The target is a phage baseplate protein, with the sequence: MKGEIRLGKISSIDYAKGMARVVYHEKDDDVTRLIPLLSHEYKMPPVGSQVLVVHLSNGTEAGVVLGRPWSEKNAPPEGGATLYRKDLGQNPGDAMIRYDGSTLTIKCTGAINIEAGGAITINGATIDLN

The starting binder is a nanobody (VHH), numbered sequentially along its chain: QVQLVESGGGMVQPGGSLRLSCAASGFTVGDNLMSWVRRAPGKGPEWVSYIFDDGPETLYADSVKGRFTISRDNAKNTLYLQMNSLKPEDTALYYCARVKYYRPREGYWGQGTQVTVSS

Predicted structure:
């Protein structure tokens, strides 16, 4: 039996289990069981997201959601050859870690808590505390 | 022996309501992916709704969202479709189905119940 790779849309999410149900709106509106996202980090795509799914060849209709490709409907917030950007929230810019080639930014519109069981060491040429 | 018997169809004016029932025997409705599918004159099957055995949500075709509600009663082993605000384009033979995930054409279908929406 051959495995398949398909693009579908998330119809529902089990947040506690890290699983999603995917619908393929092509001709027949095929629907999956709840299947896991690939578990490198916890950030579930929202319902309605277009996702890439790998279906296994074992005949159980099992599969894994690989993630959400960039697209016109899921455009990156910015781009650049030296840019690293990780958004932690659903809205771009609400919480992020960003490096533009010279400046590292850690931003949150809410609070930032920094806690350690040991020392926290901060060294800079200057440290500006408002 | 697996059996699905639909009922509750009939003739109704636009804007009206009907409640379809599907009595199941030979298996447990709550343990299976269940679906309503309809076949309009001159058209192939059109999926209408799913109710899932592995989650609490329901799913609807865009053409019926907000007007139709799928439900089940596990004690009676019965699937329902409440159809409100009916339109002439809802005229079809409505089937109850026990279907497979990912390949819903591989399933067991009832004989259907006719719904006709006309003035």

All structures and binding effects described here are computed estimates, which only experiments could confirm.

## E57D and V99R

The first variant combines E57D in CDR2 with V99R in CDR3 and scores above the starting design, becoming the parent on which further edits are made. The shorter D57 keeps the glutamate's hydrogen bond and packing with target S12 and its salt bridge to target R21, and also rests against R21. Position 99 has no stable target contact before or after. Elsewhere, binder L59 gains contact with target V23, while binder Y102 stops packing against target E4. A closer fit at position 57 may contribute, but the edits cannot be credited separately.

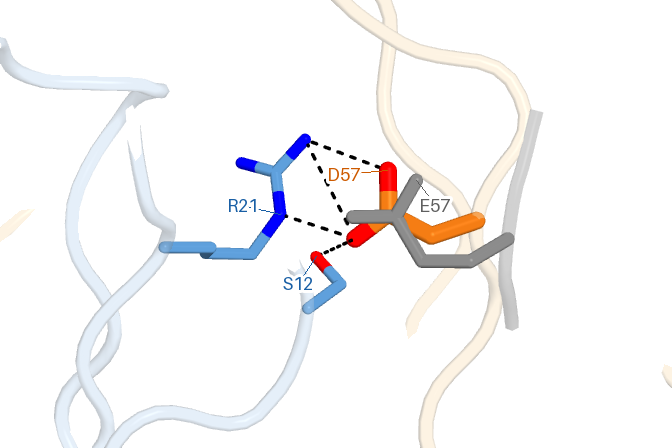
E57D beside target S12 and R21, with the old side chain gray, the new one orange and target residues blue. Here and below, any dashes link polar atoms that lie close in one sampled model; the discussion ignores those that don't recur across predictions.

## Y101A

Y101A, in CDR3, comes out far behind the parent in the prediction. The tyrosine lies across target V31, T32 and R33, and with alanine the model finds no reliable binding arrangement. A methyl group probably cannot cover the surface that the ring spans.

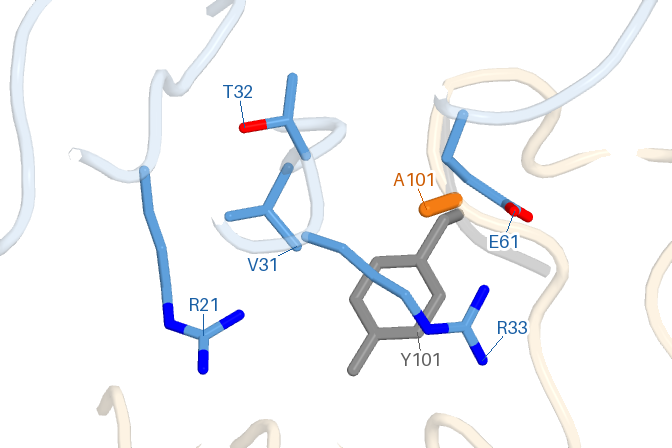
Y101A with target R21, V31, T32, R33 and E61.

## D53S

The CDR2 edit D53S is computed to be strongly unfavorable. The aspartate forms a salt bridge with target R33, whereas serine holds no lasting contact, and binder Y101 also loses its packing against target V31. Short and neutral, serine seems a poor partner for the arginine.

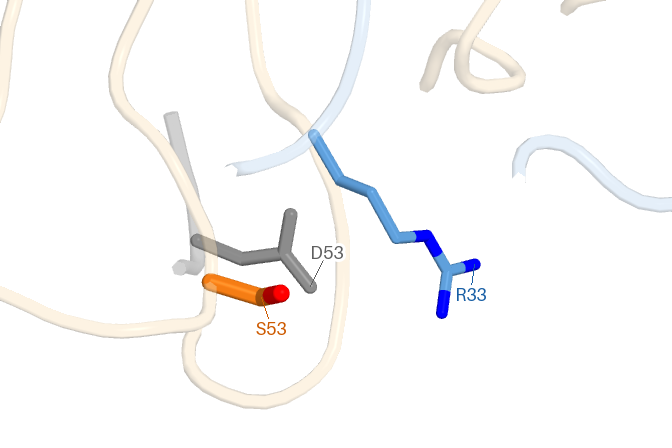
D53S next to target R33.

## G55F and R103I

With G55F in CDR2 and R103I in CDR3, the nanobody is much less likely to bind, by the model. In the parent, G55 only grazes target R21 and L34, while R103 forms a salt bridge with target E4. The variant cannot be placed with confidence. Crowding by the phenyl ring, loss of the charge pair, or both could be responsible.

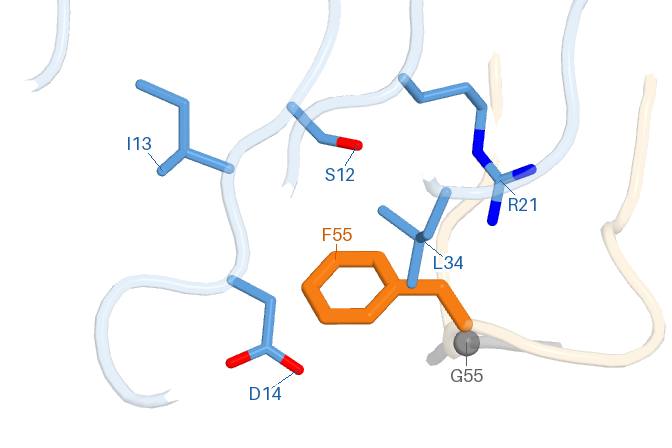
G55F laid onto the parent's pose, near target S12, I13, D14, R21 and L34.

## G55W

On its own, G55W scores far below the parent. Glycine sits at the fringe of target R21 and L34, and tryptophan leaves no dependable pose. There may be too little room for an indole, or the CDR2 turn may need backbone angles that glycine adopts most easily.

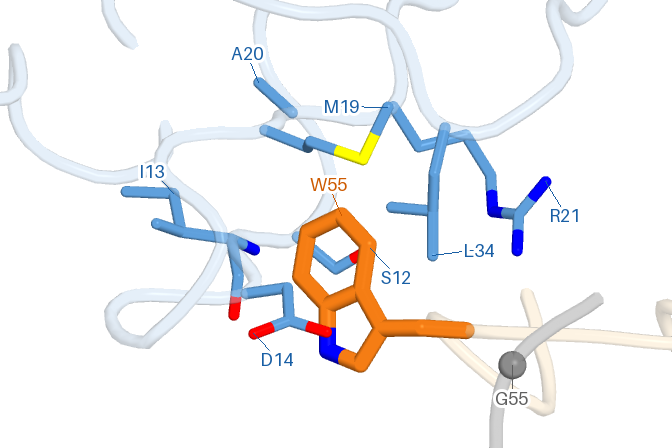
G55W superimposed on the parent's pose, among target residues including S12, D14, R21 and L34.

## N32D and D57E

Pairing N32D in CDR1 with the reversion D57E is expected to hurt considerably. Binder position 32 has no stable target contact in either form. E57 retains the interactions with target S12 and the salt bridge to target R21, losing only the packing against R21. That small difference hardly explains the drop, so an indirect effect of the new CDR1 charge is possible.

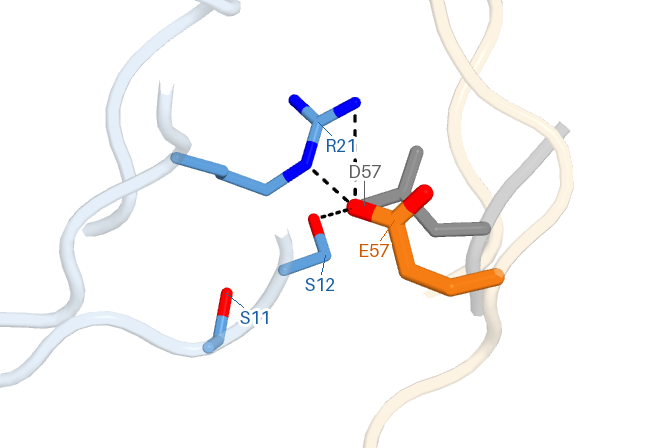
D57E with target S11, S12 and R21.

## F52Q and R99K

The variant carrying F52Q and R99K falls far behind in the prediction. Binder F52 lies against target R21 and V31, whereas R99 has no steady partner on the target, and after the edits the pose is uncertain. Replacing an aromatic face with a polar amide seems more disruptive than exchanging two basic residues, though neither edit is tested alone.

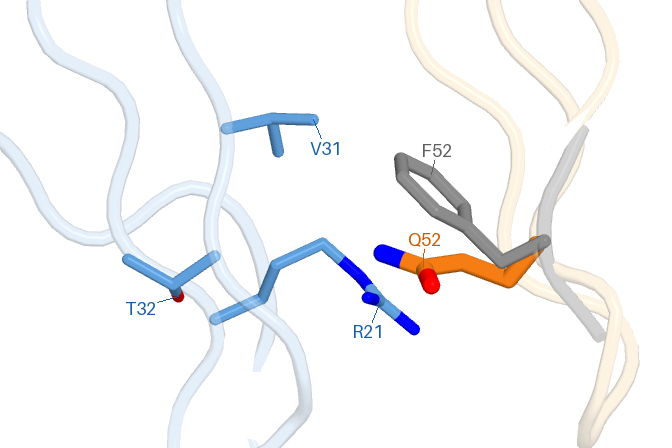
F52Q overlaid on the parent's pose, with target R21, V31 and T32.

## P104G

P104G, in CDR3, comes out ahead in the prediction and is carried forward. The proline's contact with target D30 disappears, and glycine supplies no replacement. However, binder R99 now forms a salt bridge with D30, and binder Y102 regains its packing against target E4, while binder D57 loses its packing against target R21. Removing the rigid proline plausibly lets the loop settle so that the arginine can reach the carboxylate.

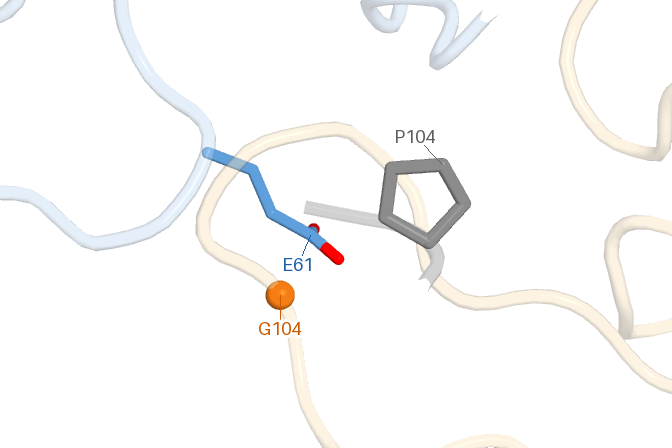
P104G with target E61, the previous binder laid onto the new pose.

## R105G and G107S

Together, the CDR3 edits R105G and G107S are computed to be favorable, and this variant becomes the parent. Although R105 pairs with target D28 in the starting design, by this stage it has no persistent contact. Neither does G107 or either replacement, so the contacts leave the gain unexplained. A change in loop flexibility or charge is one possibility.

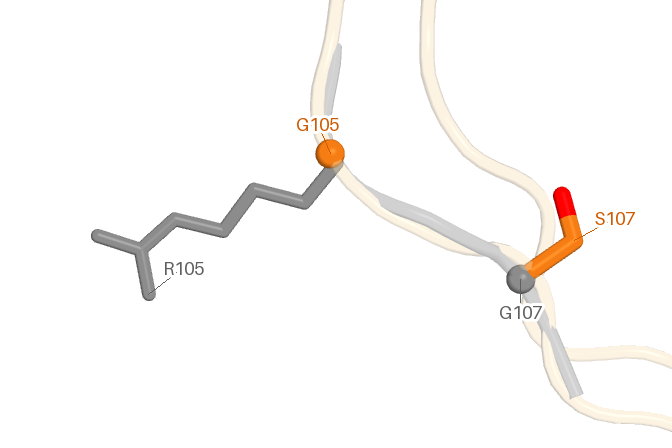
R105G and G107S, with no target residue near enough to be drawn.

## Y50L and F52W

Introducing Y50L and F52W into CDR2 gives a variant that scores far below the parent. L50 still touches target V31 but lacks the tyrosine's hydrogen bond to the backbone of target D29. W52 keeps the contacts with target R21 and V31, adding V23 and a hydrogen bond to the T32 backbone. Among the surrounding changes, binder D54 loses its hydrogen bond to target L34, and binder K100 its salt bridge to target D30. The added contacts apparently do not repay the lost polar ones.

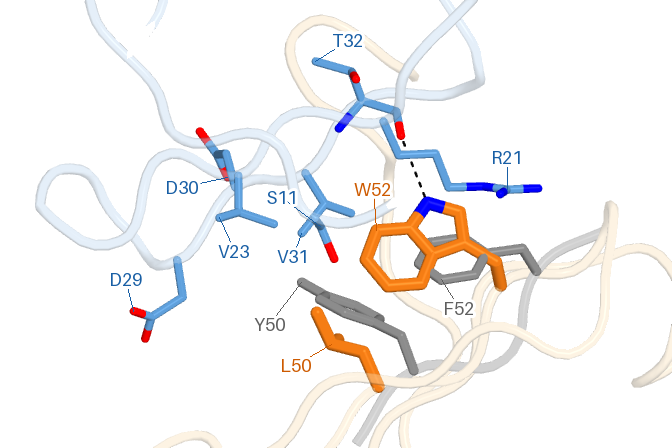
Y50L and F52W among target residues including R21, V23, D29, V31 and T32.

## Y101D

By the model, Y101D makes binding far less likely. In this parent the tyrosine contacts target E61 as well as V31, T32 and R33, and aspartate yields no convincing pose. A carboxylate could in principle pair with R33, but it gives up the broad ring and may be repelled by E61.

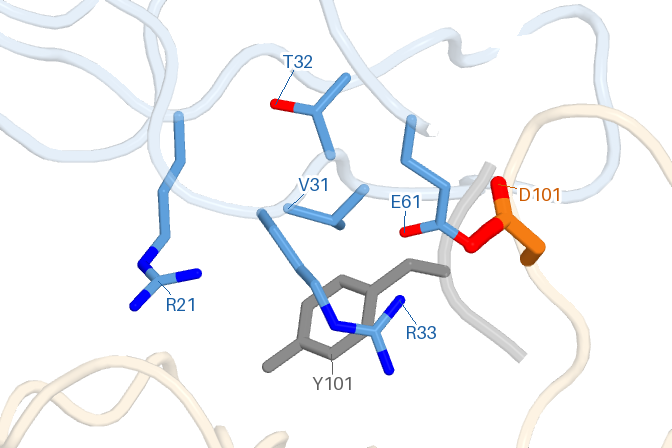
Y101D beside target R21, V31, T32, R33 and E61.

## Y101I

Y101I is also computed to be highly unfavorable. Isoleucine still meets target R33 and E61 but not V31 or T32. Binder L33 loses target V31 too, and binder D54 loses its hydrogen bond to target L34. Hydrophobicity alone appears insufficient at a site that suits a long, flat ring.

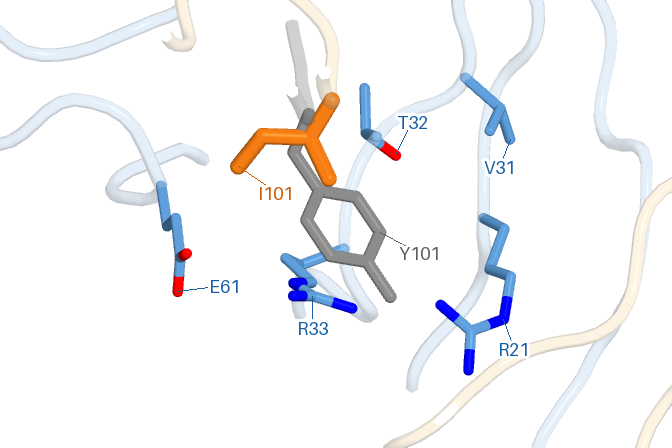
Y101I with target R21, V31, T32, R33 and E61.

## D53W and Y101D

Combining D53W with Y101D puts the variant far behind in the prediction. Both original residues engage target R33, one through charge and the other through packing, and no reliable complex emerges without them. Because Y101D is already very unfavorable alone, this says little about tryptophan at position 53.

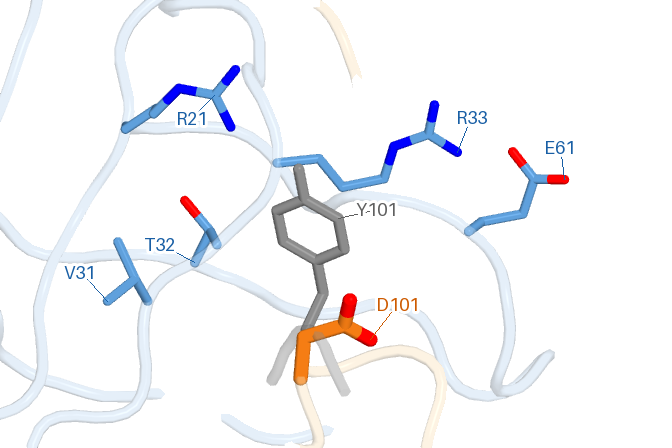
Y101D in the double variant, with target R21, V31, T32, R33 and E61.

## D53S and R103N

D53S together with R103N scores below the parent. S53 only brushes target R33, giving up the salt bridge. In the parent, R103 pairs with target E4, lies against M1 and H55, and hydrogen bonds to the backbones of K2 and L56. The shorter, neutral asparagine merely skims this region, although binder Y102 gains contact with target T32. The penalty is milder than for D53S alone, but the parents differ, so this does not show that R103N helps.

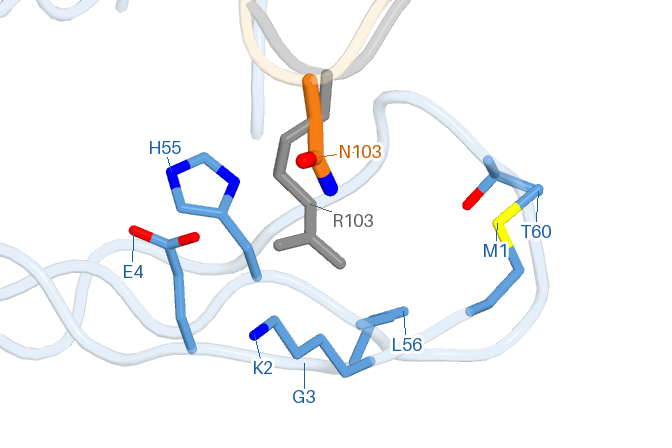
R103N near target M1, K2, G3, E4, H55, L56 and T60.

## D54M

The CDR2 edit D54M is expected to hurt. The aspartate forms a salt bridge with target R21, rests against R33 and L34, and hydrogen bonds to the L34 backbone. Methionine keeps none of this, presumably because the arrangement depends on a compact carboxylate. Binder D57 also loses target S12 and binder Y101 loses target E61, while binder Y102 picks up target T32.

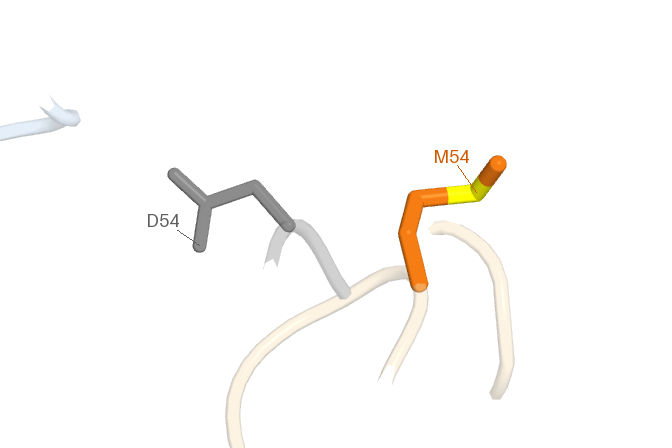
D54M with the parent laid onto the new pose and no target residue close enough to draw.

## D57E and R99S

With D57E and R99S, the nanobody is less likely to bind, by the model. E57 makes the same contacts with target S12 and R21 as D57. Serine, however, loses both the arginine's salt bridge to target D30 and its hydrogen bond to the target D28 backbone. Binder D54 also leaves target R33, and binder Y102 gains target T32. The contacts point to R99S as the likelier cause, without isolating it.

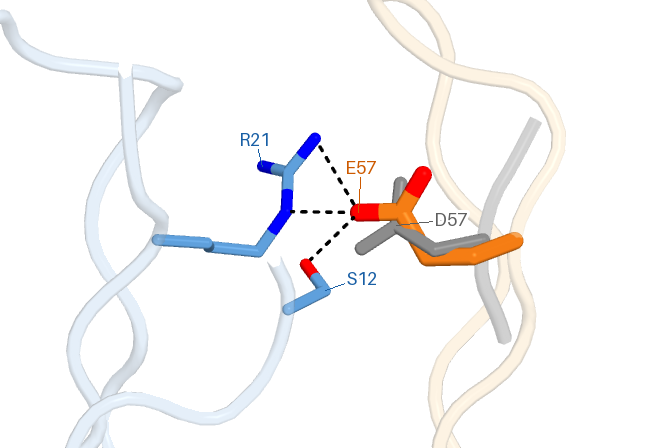
D57E alongside target S12 and R21.

## The resulting design and the target's preferences

The best design carries E57D, V99R, P104G, R105G and G107S. It comes out far ahead of the start in the prediction, with a confidently modelled interface.

Its sequence is: QVQLVESGGGMVQPGGSLRLSCAASGFTVGDNLMSWVRRAPGKGPEWVSYIFDDGPDTLYADSVKGRFTISRDNAKNTLYLQMNSLKPEDTALYYCARRKYYRGGESYWGQGTQVTVSS

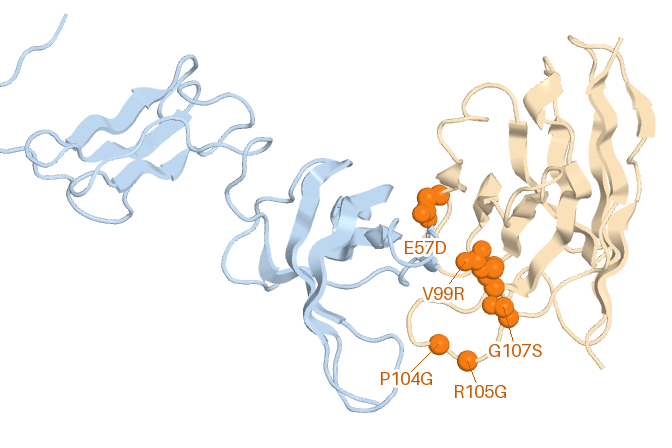
The whole final complex, with the target pale blue, the binder pale orange and side chains that differ from the start as orange spheres.

The predictions favor an acidic CDR2 facing the target's arginines, with binder D53 at R33 and binder D54 and D57 at R21. They also favor aromatic residues around target V31. The evidence is clearest for binder Y101, while that for Y50 and F52 comes from paired edits. Binder Y102, never edited, adds a backbone hydrogen bond to V31 and extensive packing.

In CDR3, long basic side chains suit the target's acids, with binder R99 and K100 at D30 and binder R103 at E4. Glycine is preferred to proline at binder position 104, perhaps because it lets R99 engage. The model disfavors bulk at binder position 55, small, acidic or aliphatic replacements for Y101, and removal of the carboxylates at positions 53 and 54.